The target is a phosphoribosyltransferase domain-containing protein from Enterobacterales: MGIDITENGVVSFNPNHEKFVSTSVSSNPKLKNISLKGYRGNLLVYSVFARMKSNDNRDGNPLIYAMKGLSGYSITFREIVKFKNNFRDIMGKIINHNGFDCDVILVIPSSSSVVKIFARLVSFITGKQVVYNYFEKCTIDDVLINFNMKIVSKKDEDTITGIIYTLTKLDGKKHFTLKHVRNNVRHYFQPLKVRGGYNLNGKKILLVDDVLSTGTTFMNAHKLISNSAQKIIAISFLSDLSNY

The starting design is a 67-residue minibinder: SEAELLERILDANFDDEGLEPYRDDFGPDEFDAIEVFIQGVWFSDGEDLVESLERVVEKVREEARRR

Predicted structure:
């Protein structure tokens, strides 16, 4: 199924096309090994659904915006339940994949409940415990204090200097967000810190987030726990990797 | 009727505040159970959504009466 969007931003599922998203069992899940520049770790990411290329040049994904109630988009609970059979069947494929194995689910911090709801659905299917608050978002002060200008390549110095200057003008107690940083330089920034509240030693970890874009947040979470965890994999609700 | 109210809950927006208009129609435990059920309905086959929500609300009410 794809989605239809009204003039008022109301999103509904349509079984007759795959515009904007694909929820089909035949084309999902998407699998990707991701990495981060300057970090040796690799991470296998499963994505349940995929963004589809469309003739509409809208920024972002209307389904994700609707689920978050952002940018004038909306979707009802009644519409959300329409993808349940495909979601369940695709999750079955993920669980049966030879790379899938976990003891505990860790949730990437979000200002919206969407990622927590997705983690709950994954927990229900896998039977694994969720730890919602293992990670925290860094504040702008956290990022500025910990930033290492010495690792910045020559070609990126002007861009990074501009971003650092902009950050110094903001309230340092506010949360840092990667959406203010262009994709090509996001790898220089650590958006997350560990709050804790669970012993990861020897555990197989499933990281959960709502969207896979560059994978920078997933890789930064991987960095924070790689010395403790036995194995780390990740899952997202939607892949935006197509850059279609 | 309660069935009509539960139909309207299904037509609420799926966002952090979409159920707020209905908070006073149910107790907090019923409200939590409705949210959990809507998420859990994804794994139930062939059930009418309204009837399933009615059963969840009644279970929470039964628990409250036994306390």
């Amino acid at each position: 199924m794809g989605i239809d969007i009204t003039e008022n931003g109301v999103v509904s599922f349509n079984p007759n096309h795959e515009k904007f998203v694909s929820t089909s069992v035949s084309s999902n899940p998407k699998l990707k090994n991701i990495s981060l520049k300057g970090y040796r770790g690799n991470l296998l990411v499963y994505s349940v659904f995929a963004r589809m290329k469309s003739n509409d040049n809208r920024d972002g994904n209307p389904l994700i915006y609707a689920m978050k109630g952002l940018s004038g988009y909306s979707i009802t609970f009644r519409e959300i339940v329409k993808f349940k059979n495909n979601f369940r069947d695709i999750m079955g494929k993920i669980i049966n994949h030879n790379g899938f194995d976990c003891d505990v689910i860790l949730v990437i911090p979000s200002s919206s409940s969407v990622v927590k709801i997705f983690a709950r659905l994954v927990s229900f299917i896998t039977g694994k415990q969720v730890v919602y608050n293992y990670f925290e978002k860094c504040t702008i002060d956290d990022v500025l204090i910990n930033f290492n200008m010495k690792i910045v390549s020559k070609k990126d110095e002007d861009t990074i200097t501009g971003i650092i200057y902009t950050l110094t003008k903001l309230d340092g107690k506010k949360h840092f967000t990667l959406k203010h940083v262009r994709n090509n330089v996001r790898h220089y920034f650590q958006p997350l810190k560990v709050r804790g509240g669970y012993n990861l030693n020897g555990k197989k970890i499933l990281l959960v987030d709502d969207v896979l874009s560059t994978g920078t947040t997933f890789m930064n979470a991987h960095k924070l726990i790689s010395n403790s965890a036995q194995k780390i994999i990740a899952i997202s609700f939607l892949s935006d990797l197509s850059n279609y | 009727s309660e069935a009509e109210l539960l139909e309207r809950i299904l037509d609420a927006n799926f966002d952090d505040e979409g159920l707020e208009p209905y908070r006073d129609d149910f107790g907090p435990d019923e409200f939590d159970a409705i949210e959990v059920f809507i998420q859990g309905v994804w794994f139930s086959d062939g059930e009418d959504l309204v009837e399933s929500l009615e059963r969840v609300v009644e279970k929470v009410r039964e628990e409250a009466r036994r306390r």

The site is a largely helical patch where the target's hydrophobic F77, I80, V81, F83, I117, L121 and F124 lie among the basic R78, K84 and R120. The binder meets it mainly through its first and third helices and the loop after each. All structures and binding effects here are computed predictions, and none has been measured.

The first variant is F14Y/W42Y. Both are binder loop residues, F14 lying against target M67, I75, F77, I80 and I117, and W42 against I80, V81, F83, K84 and L121. Which label fits: beneficial, detrimental, or neutral?

Prediction: Detrimental. Both tyrosines keep the same partners, so the cost may come from placing a hydroxyl in greasy surroundings.

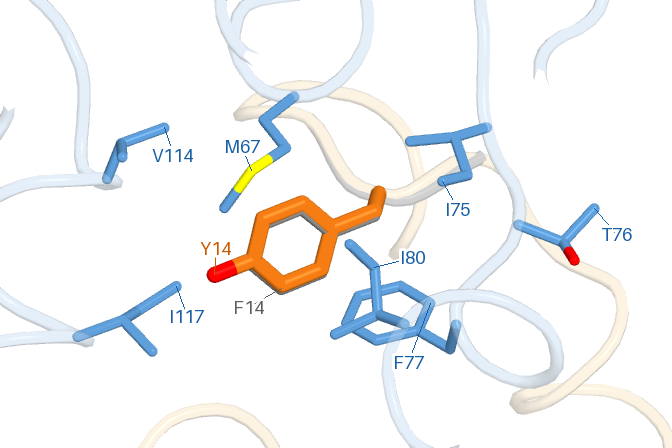
F14Y (old side chain gray, new orange) is shown with target M67, I75, F77 and I117 (blue). The close-ups each come from a single predicted structure, whose polar contacts are dashed; the discussion ignores those that don't recur across predictions.

In the binder, L10 makes backbone hydrogen bonds with target F77 and R78, while L19, in the second helix, rests on F77. Is binding preserved, improved, or reduced following L10E/L19W?

Prediction: Sharply reduced. The binder cannot be placed reliably. Added charge or bulk may upset the packing around target F77.

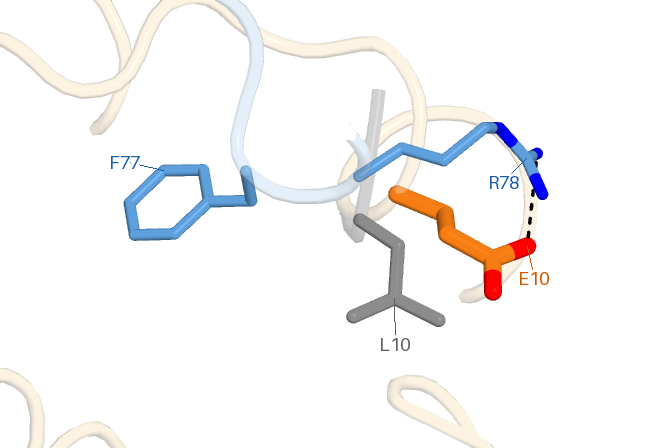
L10E is shown beside target F77 and R78.

A12I/V36H changes a loop alanine that hugs target F77 and a third-helix valine that grazes target R120. Is binding preserved in this variant?

Prediction: No, it falls steeply. No dependable complex emerges. Isoleucine might crowd the backbone hydrogen bond to target F77, though histidine could also be responsible.

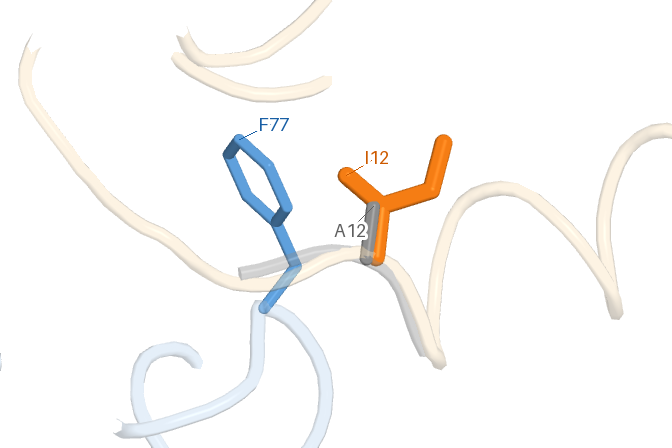
A12I is shown beside target F77.

W42E/S44Q replaces the loop tryptophan on the target's hydrophobic patch and a serine that brushes target K84. Is this beneficial, detrimental, or neutral?

Prediction: Highly detrimental. The binder's position becomes uncertain, plausibly because glutamate cannot cover nonpolar surface as a large ring does.

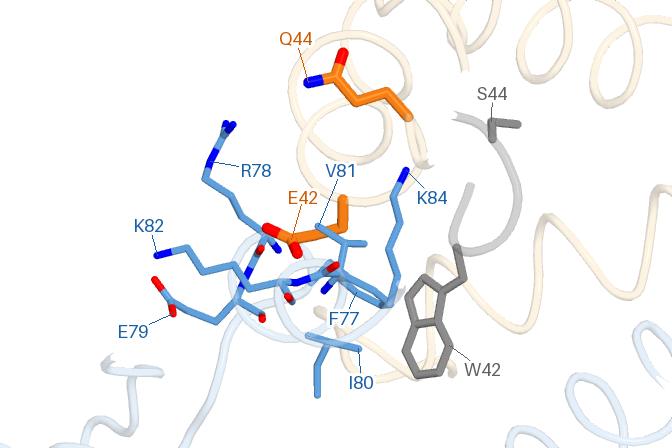
W42E/S44Q is overlaid on the earlier pose, near target I80, V81 and K84.

Binder I9, in the first helix, skims target F77, and I38, in the third, presses against it. Is binding preserved, improved, or reduced following I9Y/I38V?

Prediction: Greatly reduced. There is no trustworthy complex to inspect, but valine may leave a gap, or tyrosine may not fit.

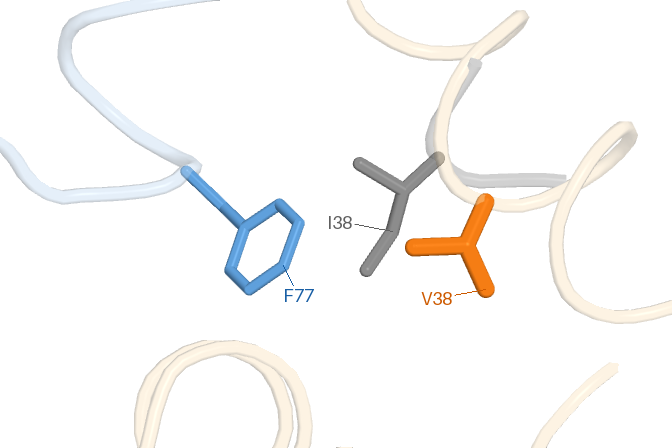
I38V is overlaid on the earlier pose, beside target F77.

L19V/S44D alters the leucine resting on target F77 and the serine near target K84. Is binding preserved?

Prediction: No, it is much weaker. The binder finds no clear placement. Any attraction between aspartate and lysine may be outweighed by poorer packing at target F77.

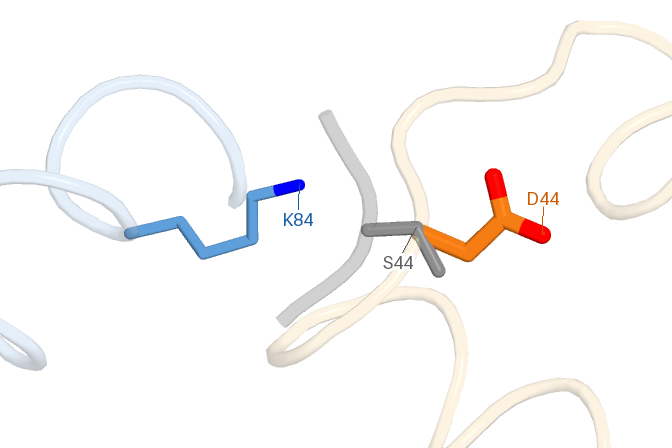
S44D is shown beside target K84.

Binder E7, in the first helix, forms a salt bridge with target R78, and loop residue F43 lies against target L121, F124 and I125. Which label fits E7Y/F43Y: beneficial, detrimental, or neutral?

Prediction: Strongly detrimental. The model settles on no arrangement. Losing the charge pair and burying a hydroxyl are both possible causes.

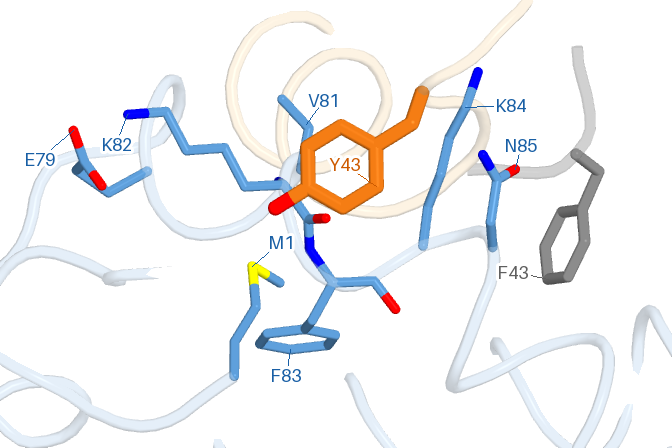
F43Y is overlaid on the earlier pose, near target V81, K84 and N85.

Binder loop residue V41 hydrogen-bonds to target K84 through its backbone, and S44 only brushes that lysine. Is binding preserved, improved, or reduced following V41F/S44N?

Prediction: Improved, and this becomes the running best. F41 nestles among target I80, F83, K84, F87 and L121, with a backbone hydrogen bond to R88. Binder W42 now meets target F124, F43 leaves target L121, and D45 gains a salt bridge to target K84 and a hydrogen bond to N85. Binder N44 has no lasting contact. A ring filling the hydrophobic patch is a plausible explanation, although neither swap is tested alone.

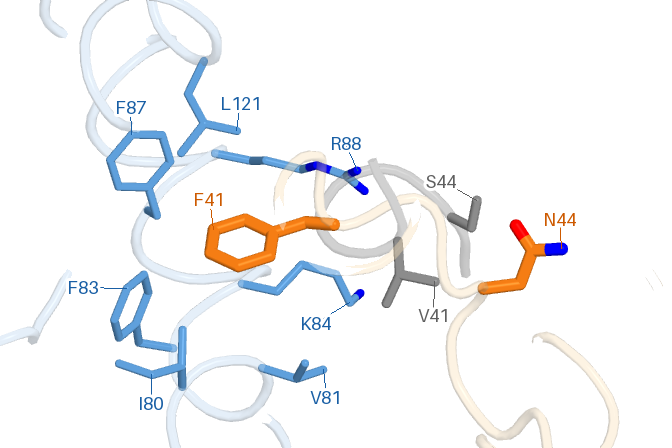
V41F/S44N is shown with target I80, F83, K84, F87 and L121.

F14N/F43Y changes two loop rings in the new running best, one in the hollow around target I75 and F77, the other now on target V81. Is binding preserved?

Prediction: No, it drops sharply. No reliable pose remains. Small, polar asparagine probably fills the hollow poorly, and tyrosine may add to the cost.

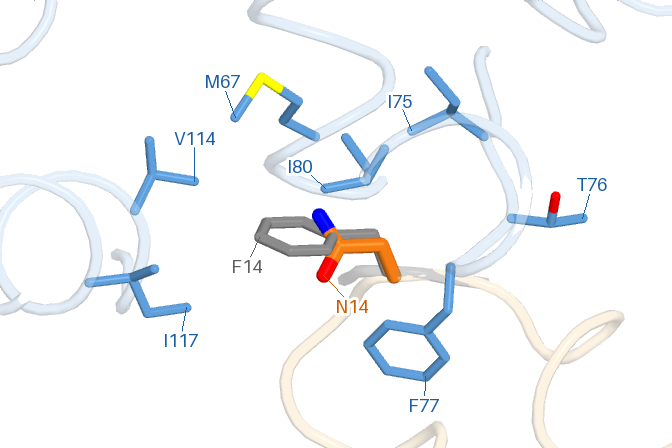
F14N is shown with target M67, I75, F77 and I117.

Binder loop residue N13 skirts target S74 through F77, and V36 grazes target R120. Is N13D/V36F beneficial, detrimental, or neutral?

Prediction: Detrimental. D13 stays peripheral and F36 leans on target R120, but binder Q39 loses its hydrogen bond to that arginine and D15 leaves target G69. These losses may outweigh the added packing.

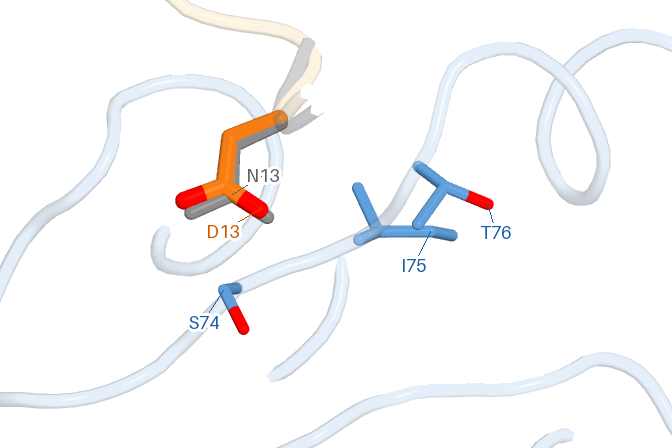
N13D is shown beside target S74, I75 and T76.

N13K/D15N changes the same peripheral asparagine and the loop aspartate touching target G69. Is binding preserved, improved, or reduced?

Prediction: Greatly reduced. The complex is too uncertain to read. Both swaps make the binder less negative, which may suit this basic site poorly.

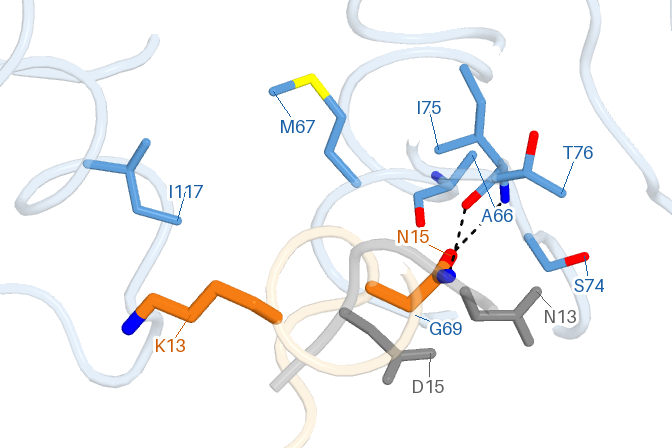
N13K/D15N is shown with target G69, S74, I75 and T76.

Binder F41 occupies the patch around target F83 and L121, while D45 pairs with target K84 and N85. Is binding preserved in the F41Y/D45V variant?

Prediction: No, it is reduced. Y41 merely grazes target F124, and binder W42 returns to target K84 and L121. V45 offers only a backbone hydrogen bond to target K84. The hydroxyl may keep the ring out of the patch, and the lost salt bridge may matter too.

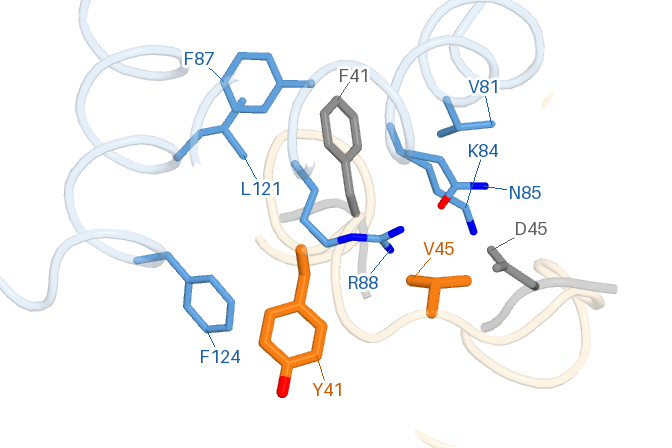
F41Y/D45V is shown with target K84, N85, L121 and F124.

In the binder's third helix, V36 just reaches target R120, and F37 has no regular partner on the target. Which label fits V36Y/F37Y: beneficial, detrimental, or neutral?

Prediction: Beneficial, so both swaps join the running best. Y36 lies against target R120 and makes a backbone hydrogen bond to it, while Y37 stays off the interface. Tyrosine may suit this partly polar edge. The earlier variant with phenylalanine here fares worse, however, so a ring is no guarantee, and the credit cannot be divided.

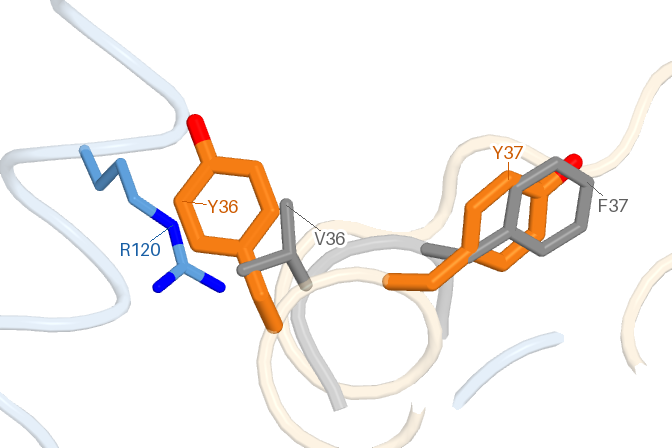
V36Y/F37Y is shown with target R120.

Binder G18, in the second helix, makes no lasting target contact, while F43 touches target V81 and bonds to K84 through its backbone. Is binding preserved, improved, or reduced following G18R/F43Y?

Prediction: Severely reduced, with no credible placement. Every variant containing F43Y fares this way, suggesting that the hydroxyl is unwelcome, though it never appears alone.

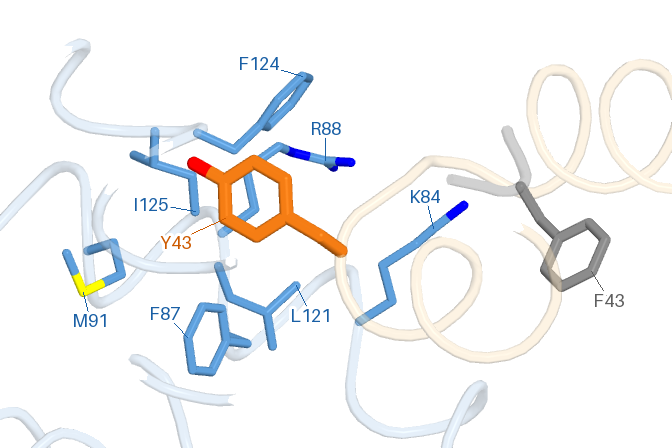
F43Y is overlaid on the earlier pose, near target K84, F87, L121 and F124.

N13K/G18R changes an asparagine skirting target S74 through F77 and a glycine outside the interface. Is binding preserved?

Prediction: No, it is far weaker, and the pose is unresolved. The sparse original contacts do not explain this, but repulsion from the basic site might.

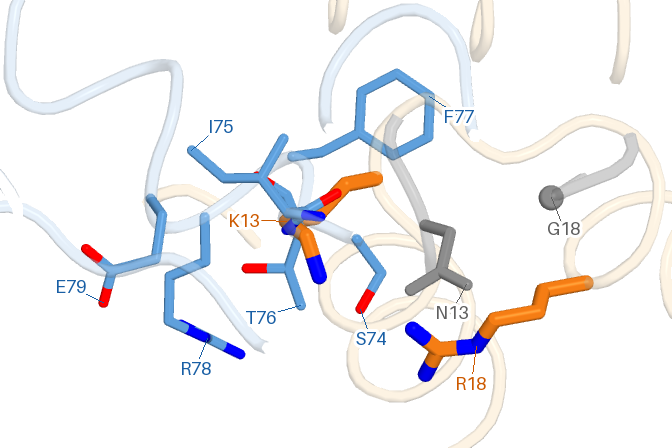
N13K/G18R is overlaid on the earlier pose, near target T76, F77 and R78.

Binder F14 fills its hydrophobic hollow, and G40, in the third helix, lightly meets target R120 and L121. Is F14S/G40F beneficial, detrimental, or neutral?

Prediction: Highly detrimental. S14 hydrogen-bonds to target I75 and still touches F77, but loses M67, I80 and I117. F40 settles against target R120 and L121, while binder F41 loses its contact with that leucine. The new contacts apparently cannot make up for the lost packing.

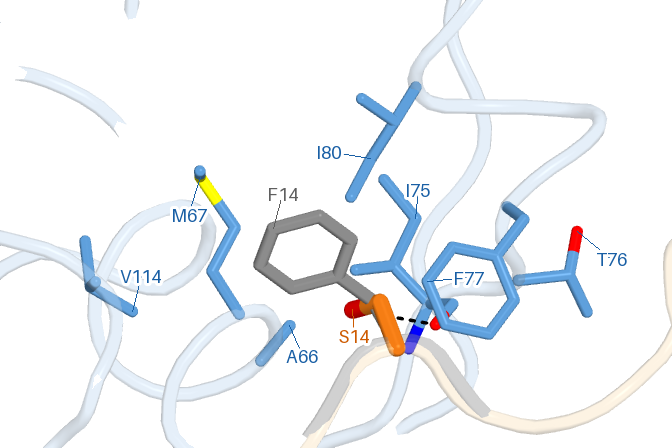
F14S is shown with target M67, I75, F77 and I80.

G40D/F43Q replaces that glycine near target R120 and L121, along with the phenylalanine on target V81. Is binding preserved, improved, or reduced?

Prediction: Sharply reduced. No convincing complex forms, perhaps because polar side chains match this greasy surface badly.

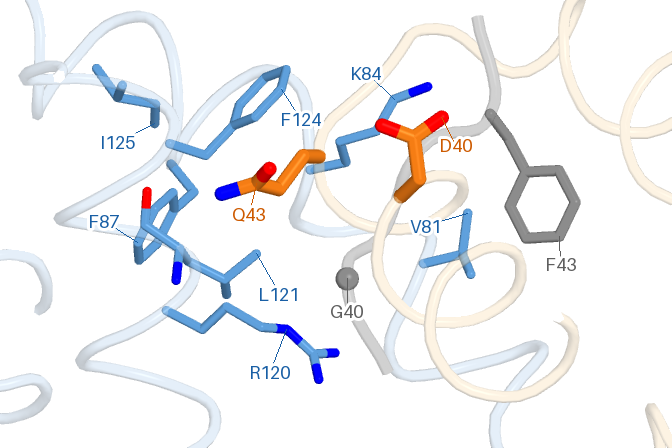
G40D/F43Q is overlaid on the earlier pose, near target V81, K84, R120 and L121.

The best design overall carries V36Y/F37Y/V41F/S44N and is predicted to bind far better than the start: SEAELLERILDANFDDEGLEPYRDDFGPDEFDAIEYYIQGFWFNDGEDLVESLERVVEKVREEARRR

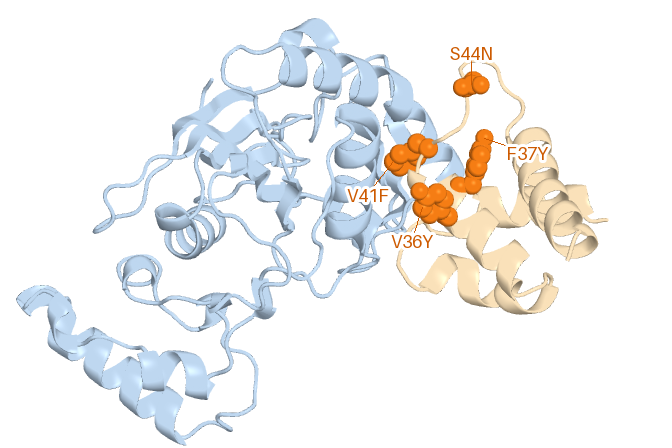
The final complex is shown with the target pale blue, the binder pale orange and the changed side chains as orange spheres.

For this target, the predictions favor two phenylalanine anchors on the binder: F14 among target M67, I75, F77, I80 and I117, and F41 among target I80, V81, F83, K84 and L121. Binder W42 and F43 extend the aromatic cover to target F124 and V81, and Y36 meets target R120. Around target F77, the favored designs keep a small A12, aliphatic L19 and I38, and backbone hydrogen bonds from L10 and A12. Acidic residues complete the rim, with E7 and D11 at target R78, D16 at target S113 and D45 at target N85.

The predictions disfavor polar replacements at binder positions 14, 41, 42 and 43, even tyrosine, as well as resized side chains around target F77 and added positive charge. Because all the swaps come in pairs, these preferences for single positions remain inferences.